Side-chain swaps in a minibinder against a Sagittula DUF309 protein

The starting design was a helical minibinder of 63 residues, rich in lysine and glutamate. It had no well-defined seat on its target, a DUF309 domain-containing protein from Sagittula, of which the sequence below may be a single domain. All structures and outcomes here were computed, not measured, with each effect judged by comparing how a predictive model rated the interfaces.

Target sequence: MSFVPYVPGRTPRPPDGAYDALKEVSVPLQACGAWHAGLRFYRDGAFWEAHEVWEAVWMAAPEKSAEKLMVQGVIQLANARLKRRMGRDAAADRLEEIAADLMREAWARGGEAVMGVMPSDSSICEL

Starting binder sequence: YKKKVKELVKKYEEEEDLEIAKRIKRIIKENREELKKEMSEEEFKKFLKRTYFKIHNTYPEVQ

Folding the sequences together gives this model.
């Protein structure tokens, strides 16, 4: 299967529901399929796809939890990377700052590892 | 109305135009009863939660 990450305005948009099978959410959230599918998409540069599956994780996360803040943070990192591919650097910079603030607050509430993401985990934060 | 909102959310994700986010909120507010007829109550709650997450999470200052 040939896979081309969706970049609005530059590549074809996937059909609605194309990734619904990947949106399996269960507790603990950091072990669920949707979380790991999003990490795989993010690592592969499929930033729109990462944010799509991660929304399911976000919807399941407890309100005001460190986990919800972290999931929101990585969604914003994916969105920032997507905007950069669309050539919208100012929006990308702003989203990266929002993501950093969310992740910092997540660590303040949940300790040095939230959803398995640590401050030293440069593969997520640097992308 | 559900389709109209979903199309505007797609445009908002692509354009980052805050006027689109305001239009989405206005359509939902003005057509709430019609939207409730298009889906079950549980589907409507999820639709609202997901829609507002998309337009606020991309631009938190819009909240």
């Amino acid at each position: 299967m040939s896979f081309v990450p969706y970049v609005p305005g530059r590549t074809p948009r996937p059909p609605d529901g194309a990734y619904d099978a990947l949106k399996e959410v269960s507790v603990p959230l950091q072990a669920c399929g949707a979380w790991h599918a999003g990490l795989r998409f993010y690592r592969d540069g499929a930033f729109w796809e990462a944010h799509e599956v991660w929304e399911a994780v976000w919807m399941a996360a407890p309100e005001k939890s460190a986990e919800k803040l972290m999931v929101q943070g990585v969604i914003q990192l994916a969105n920032a990377r997507l905007k950069r591919r669309m050539g919208r650097d100012a929006a990308a910079d702003r989203l990266e700052e929002i993501a950093a603030d969310l992740m910092r607050e997540a660590w303040a509430r949940g300790g040095e590892a939230v959803m398995g993401v640590m401050p030293s985990d440069s593969s997520i934060c640097e992308l | 109305y559900k389709k109209k909102v979903k199309e505007l959310v797609k445009k908002y994700e692509e354009e980052e135009d805050l006027e689109i986010a305001k239009r989405i909120k206005r359509i939902i507010k003005e057509n709430r009863e019609e939207l409730k007829k298009e889906m079950s109550e549980e589907e409507f709650k999820k639709f609202l939660k997901r829609t507002y997450f998309k337009i606020h999470n991309t631009y938190p200052e819009v909240q």

Each step made one or more swaps in the reference, the best binder up to that point, and was compared with it. Swapped residues always belong to the binder.

1. Glu15→Phe, in the binder's first helix, left predicted binding essentially unchanged. The swap traded a negative charge for an aromatic ring, but the model could not place the binder reliably with either, so there were no contacts to compare. The starting design remained the reference.

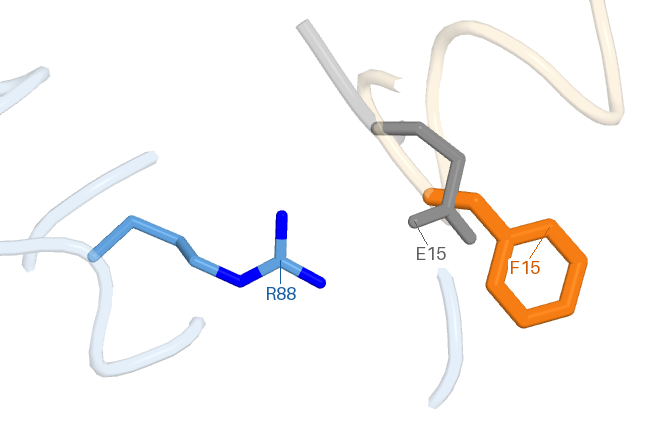
Glu15→Phe near target Arg88, with the old side chain in gray, the new one in orange and the target's residues in blue. Dashes in these pictures mark polar contacts in a single prediction; a bond that most other predictions lack is treated as absent in the text.

2. Glu16→Tyr, in the loop after the first helix, and Lys46→Val, in the third helix, were together predicted to be neutral. Both replaced charged side chains with greasier ones, yet the binder still found no definite position on the target. Neither swap was kept.

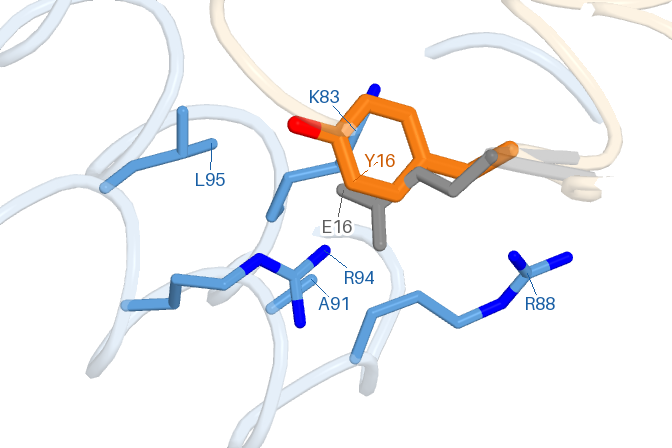
Glu16→Tyr with target Lys83, Arg88, Ala91, Arg94 and Leu95.

3. With Phe53→Glu in the third helix, the design was predicted to bind worse. Placement was uncertain both before and after, so no particular contact explains the drop, although a carboxylate offers much less surface for hydrophobic burial than a phenyl ring does. Phe53 stayed.

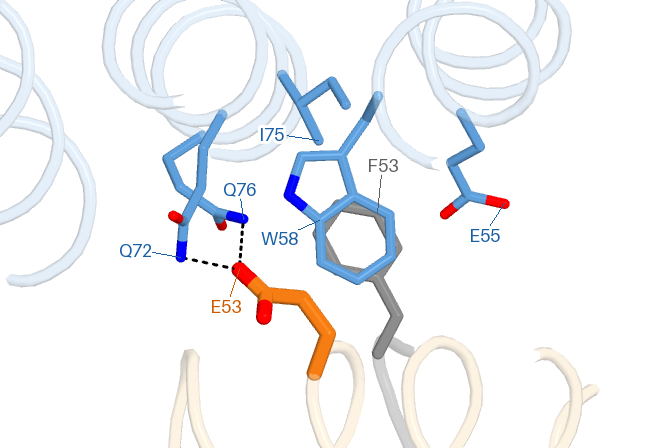
Phe53→Glu with target Glu55, Trp58, Gln72, Ile75 and Gln76.

4. Glu16→Asp and Tyr59→Asn, the latter in the loop after the third helix, made predicted binding stronger. The binder now settled into a defined position. Asp16 formed salt bridges with target Lys83 and Arg88 and rested against Arg88, whereas Asn59 had no consistent partner on the target. Aspartate keeps the charge of glutamate on a shorter, less flexible arm, which may suit this basic patch, but removing the tyrosine could also have mattered. Both swaps entered the reference.

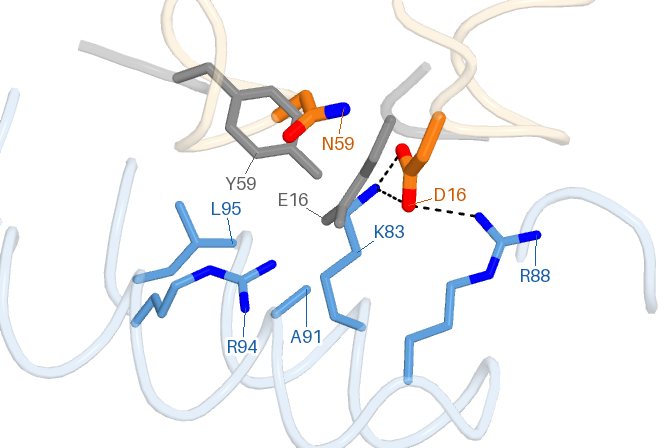
Glu16→Asp and Tyr59→Asn with target Lys83, Arg88, Ala91, Arg94 and Leu95.

5. Predicted binding was much weaker after Asp16→Ser and Lys54→Glu. In the reference, Asp16 had paired with target Lys83 and Arg88, while Lys54, in the third helix, had paired with target Glu52 and Glu55. Serine removed one of these charges and glutamate reversed the other, and the binder lost its defined position. Charge matching probably helped to orient it, though the loss cannot be divided between the swaps. Both were dropped.

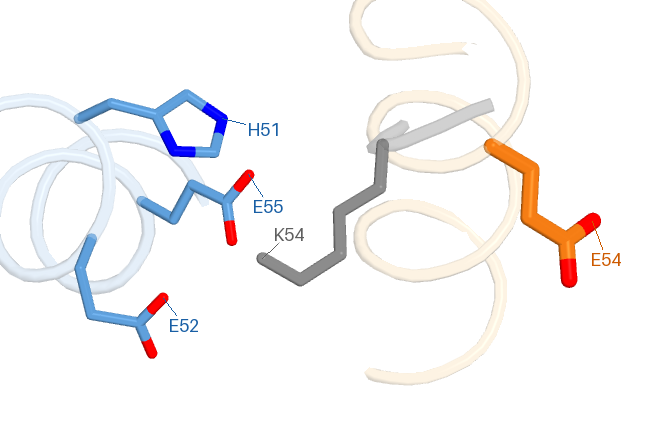
Lys54→Glu with target His51, Glu52 and Glu55.

6. Lys2→Tyr, at the beginning of the first helix, was predicted to be beneficial. Neither the lysine nor the tyrosine touched the target in any sustained way, so the contacts do not explain the gain. Tyr2 was carried forward.

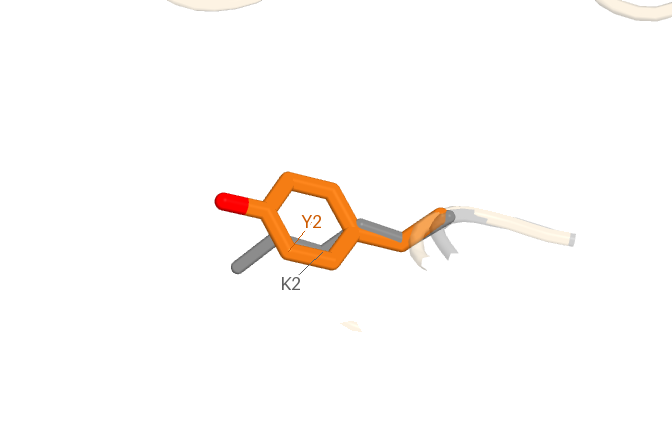
Lys2→Tyr, with no target residue near enough to be drawn.

7. Thr58→Trp, at the end of the third helix, greatly improved predicted binding. Threonine had contributed only a backbone hydrogen bond to target Lys83. Tryptophan kept that bond and spread its ring over target Asn79, Leu82, Lys83 and Met86. The broad indole probably covered a partly hydrophobic surface that threonine was too small to reach. Elsewhere, binder Glu13 came against target Pro8, and binder Lys54 lost its close packing with target Glu55. Trp58 joined the reference.

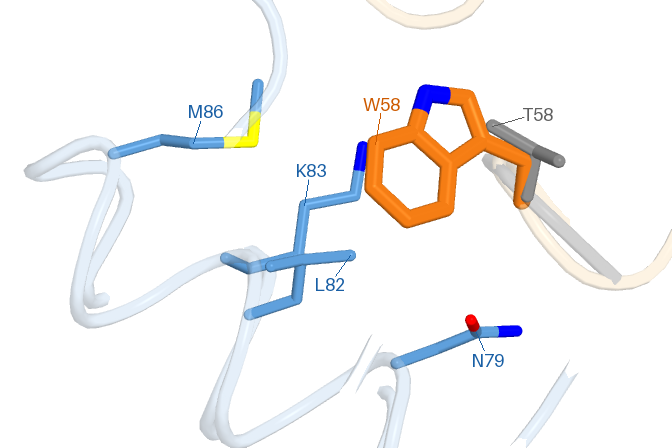
Thr58→Trp with target Asn79, Leu82, Lys83 and Met86.

8. The design carrying Arg50→Phe, in the third helix, was predicted to bind far worse. Arginine had formed a salt bridge with target Glu55, despite lying near the positive charge of target Lys23. Phenylalanine leaned on target Glu55 and Met59 instead, and binder Lys10 ended up near the similarly charged target Arg13. A rigid, uncharged ring may have been a poor replacement for a flexible cation at this acidic spot. Arg50 was retained.

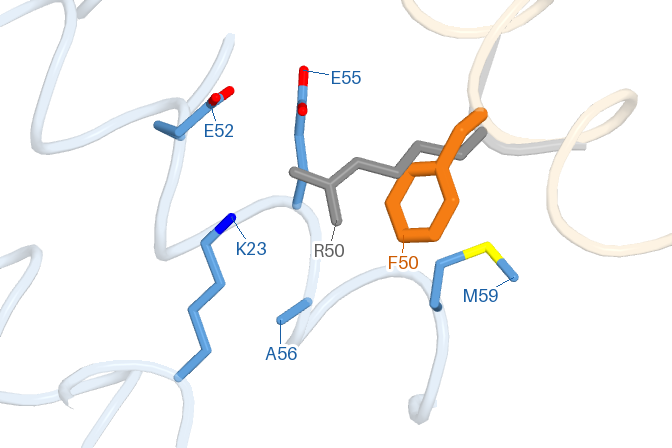
Arg50→Phe with target Lys23, Glu52, Glu55, Ala56 and Met59.

9. Phe53→Leu was predicted to be strongly deleterious. Phenylalanine had nestled among target Glu55, Trp58, Gln72 and Ile75. Leucine still reached most of these but not Glu55, and the binder moved on the target. Binder Asn57 lost hydrogen bonds to target Gln72 and Gln76, while binder Glu15 and Asp16 made new contacts with target Arg88 and Lys83, respectively. The pocket seemed to need the size and flat shape of the ring as well as its hydrophobicity. The swap was discarded.

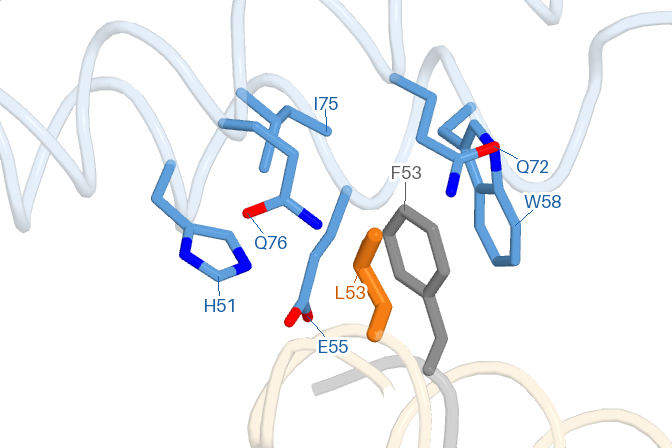
Phe53→Leu with target His51, Glu55, Trp58, Gln72, Ile75 and Gln76.

10. Lys10→Tyr in the first helix, combined with Lys54→Arg, gave stronger predicted binding. Lys10 had lain against target Arg13 alone, whereas tyrosine also reached target Tyr6, Pro14 and Trp48, the kind of ring-rich surface that suits an aromatic residue. Arg54 preserved the salt bridges to target Glu52 and Glu55 and added packing against target His51 and Glu55. Binder Glu7 also paired with target Arg13, and binder Glu14 met target Gly9. Either swap or both could have supplied the gain, and both were kept.

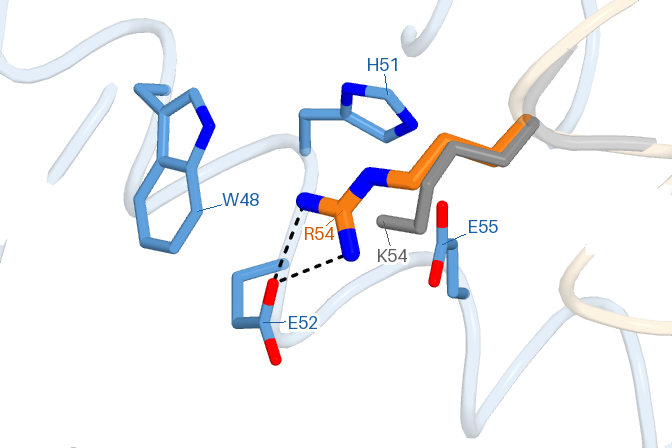
Lys54→Arg with target Trp48, His51, Glu52 and Glu55.

11. Predicted binding was about the same with Lys49→Asp and Arg50→Leu, both in the third helix. Lys49 had lain along target Trp58 and Met59 and paired with target Glu63, but it also sat near the positive target Lys68. Aspartate kept only the Met59 contact. Leu50 gave up arginine's salt bridges with target Glu52 and Glu55, escaped its proximity to target Lys23, and rested on target Glu55 and Met59. Relieved repulsion and new packing may have offset the lost attractions, so those salt bridges were evidently not indispensable. The reference did not change.

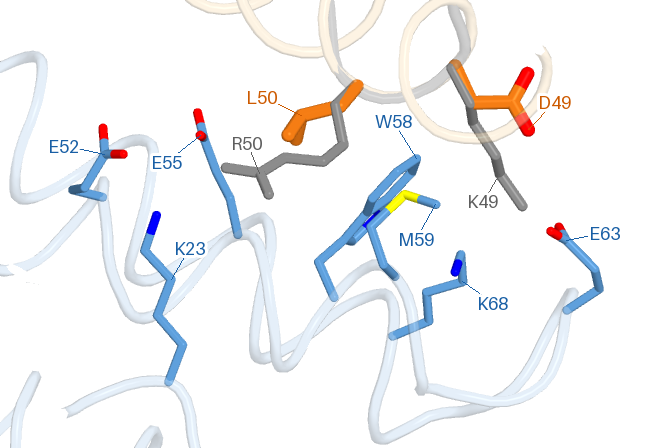
Lys49→Asp and Arg50→Leu with target Lys23, Glu52, Glu55, Trp58, Met59, Glu63 and Lys68.

12. Glu14→Asp, in the first helix, reduced predicted binding. Glutamate had stretched across target Pro8 and Gly9 and formed a salt bridge with target Arg13. Aspartate kept a backbone hydrogen bond to target Arg88 and gained a hydrogen bond to the backbone of target Gly9, but lost the packing and the salt bridge. Binder Tyr10 also slipped off target Pro14. Since the charge was the same, shorter reach was the likely problem. Glu14 stayed.

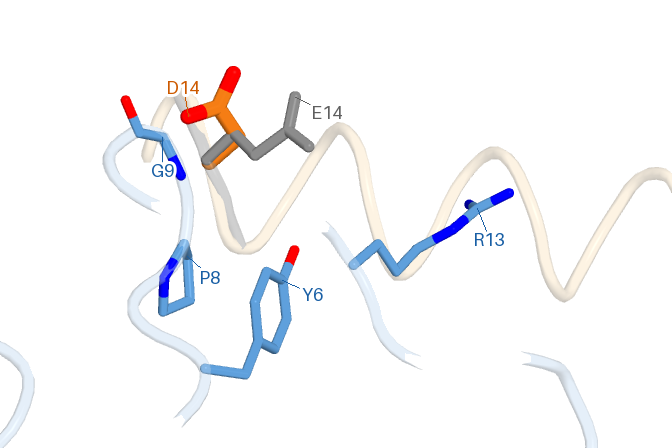
Glu14→Asp with target Tyr6, Pro8, Gly9 and Arg13.

13. Tyr10→Leu and Phe53→Tyr together made predicted binding far weaker. Leu10 touched only target Arg13, abandoning Tyr6, Pro14 and Trp48, and Tyr53 lacked phenylalanine's contact with target Gln72. The polar network also rearranged. Binder Glu7 and Glu14 lost their salt bridges to target Arg13, which now paired with binder Glu13 and lay near the positive binder Arg54. This step alone could not show which swap cost more, and neither was kept.

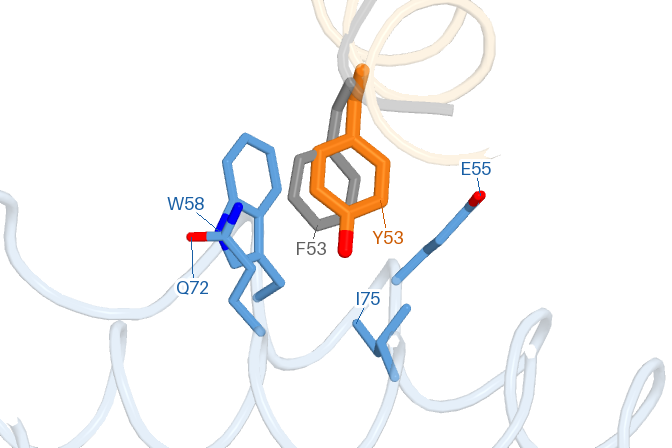
Phe53→Tyr with target Glu55, Trp58, Gln72 and Ile75.

14. Phe53→Tyr on its own was predicted to bind worse. The ring kept all of phenylalanine's packing partners and added a hydrogen bond to target Trp58, but binder Asn57 lost a hydrogen bond to target Gln76. The extra hydroxyl may have been awkward to fit into a snug pocket. Because the drop was smaller than in step 13, Tyr10→Leu had probably done harm of its own there. The reference kept Phe53.

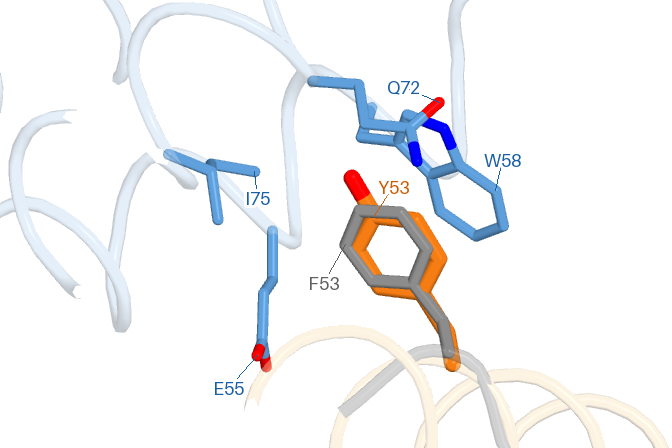
Phe53→Tyr, made alone, with target Glu55, Trp58, Gln72 and Ile75.

15. The pair Lys49→Arg and Arg50→Ile was predicted to be deleterious. Arg49 still paired with target Glu63, touched Met59 and sat near Lys68, but no longer lay against target Trp58. Ile50 exchanged the salt bridges to target Glu52 and Glu55 for packing with target Glu55, Trp58 and Met59. Some contacts appeared elsewhere, while binder Asn57 again lost a hydrogen bond to target Gln76. Unlike step 11, this pair gave up the salt bridges at position 50 while leaving a positive charge near target Lys68, which might account for the difference. Both swaps were rejected.

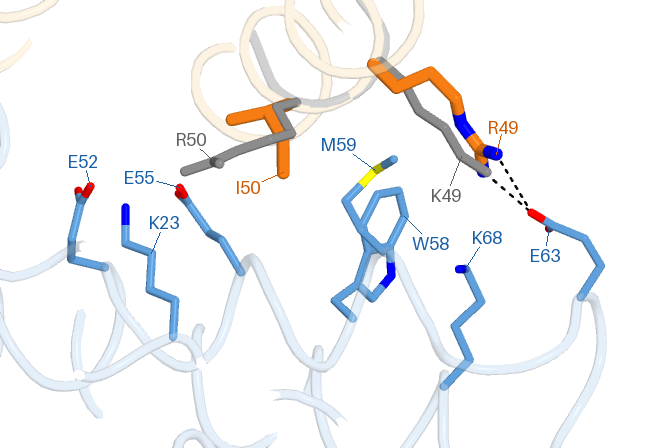
Lys49→Arg and Arg50→Ile with target Lys23, Glu52, Glu55, Trp58, Met59, Glu63 and Lys68.

16. Asp16→Tyr sharply reduced predicted binding. Tyrosine lay against target Lys83, Arg88 and Ala91, but could not replace aspartate's salt bridges with the two basic residues. Despite some new contacts elsewhere, binder Tyr10 lost target Trp48, binder Glu14 lost its backbone bond to target Arg88, and binder Pro60 lost target Ile98. The small acidic side chain appeared to hold the interface in register. Tyrosine here had been part of a neutral pair in step 2, but that binder had no defined position to lose. Asp16 remained.

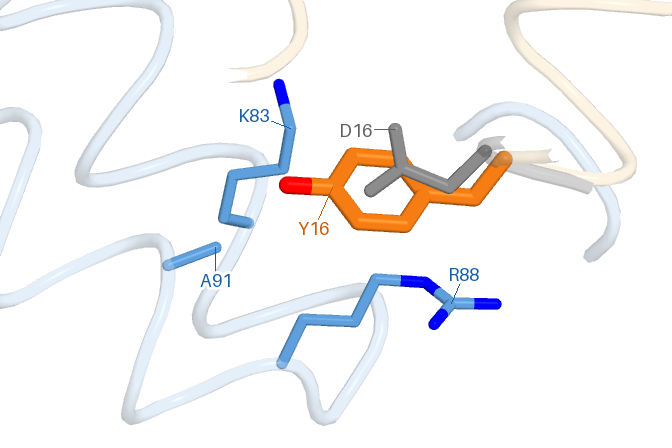
Asp16→Tyr with target Lys83, Arg88 and Ala91.

17. With Lys49→Leu, predicted binding was much weaker. Leucine only grazed target Trp58 and Met59 and could not pair with target Glu63. The first helix changed partners too: binder Glu7 left target Arg13, binder Tyr10 left target Tyr6 and Pro14, and binder Lys6 and Tyr10 engaged target Asp16. Losing the salt bridge is not a full explanation, since the design with Asp49 and Leu50 had tolerated that, and the wider rearrangement may have contributed. Lys49 was retained.

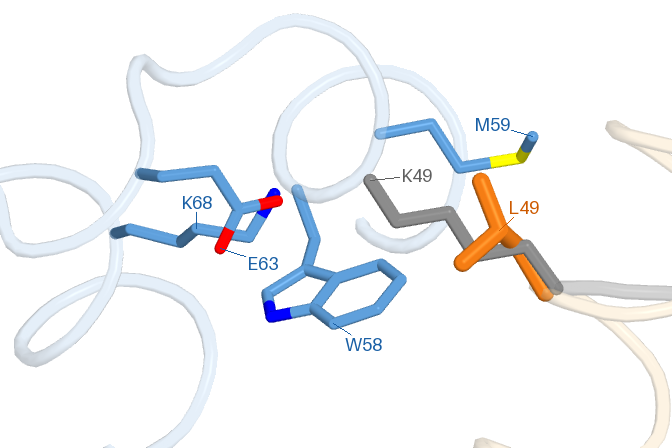
Lys49→Leu with target Trp58, Met59, Glu63 and Lys68.

18. Arg50→Tyr was predicted to bind far worse. Tyrosine rested against target Glu55 and hydrogen-bonded to it, where arginine had formed salt bridges with target Glu52 and Glu55. Taken with step 8, this suggested that an aromatic ring suited the site poorly, even with a hydroxyl attached. The swap was not kept.

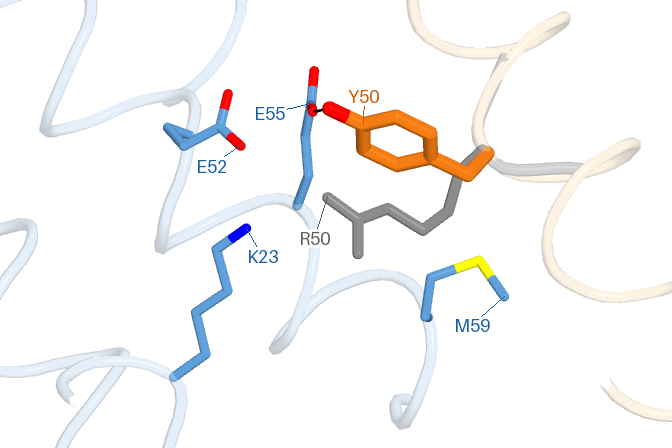
Arg50→Tyr with target Lys23, Glu52, Glu55 and Met59.

The best design overall was the reference established in step 10, which carried Lys2→Tyr, Lys10→Tyr, Glu16→Asp, Lys54→Arg, Thr58→Trp and Tyr59→Asn. It was predicted to bind far better than the starting design, and its interface was modelled with confidence.

Final binder sequence: YYKKVKELVYKYEEEDDLEIAKRIKRIIKENREELKKEMSEEEFKKFLKRTYFRIHNWNPEVQ

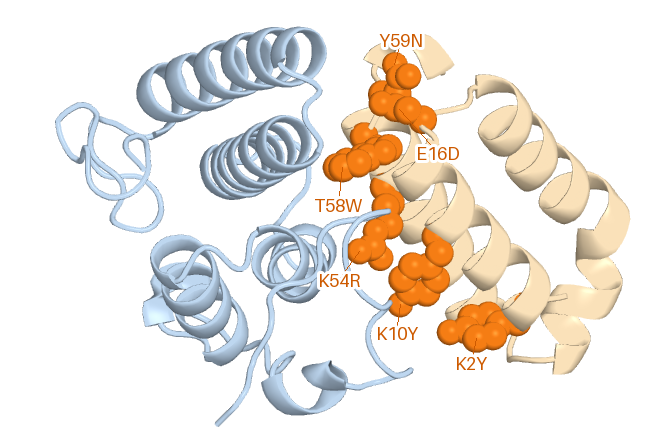
The whole final complex, with the target in pale blue, the binder in pale orange and the side chains that differ from the start as orange spheres.

For this target, the predictions favored a binder that engaged through its first and third helices and the loops after them, with well-fitted aromatic rings at three positions. These were Phe53 in the pocket around target Trp58 and Ile75, Trp58 over target Leu82 and Met86, and Tyr10 against target Tyr6, Pro14 and Trp48. Binder Asn57 added hydrogen bonds to target Gln72 and Gln76, and binder Pro60 rested on target Leu95 and Ile98, though neither was varied.

Around the rings, the predictions favored complementary charges of the right length: a short aspartate at binder position 16 for target Lys83 and Arg88, a longer glutamate at 14 for target Arg13, and a positive residue at 54 for target Glu52 and Glu55. Binder Lys49 and Arg50 suited the nearby acidic surface, although aspartate and leucine together did about as well. The changes to avoid, by these predictions, were a smaller or more polar residue at 53, a shorter acid at 14, an aromatic ring at 50 or in place of Asp16, leucine alone at 49, and probably leucine at 10 or an acid at 54.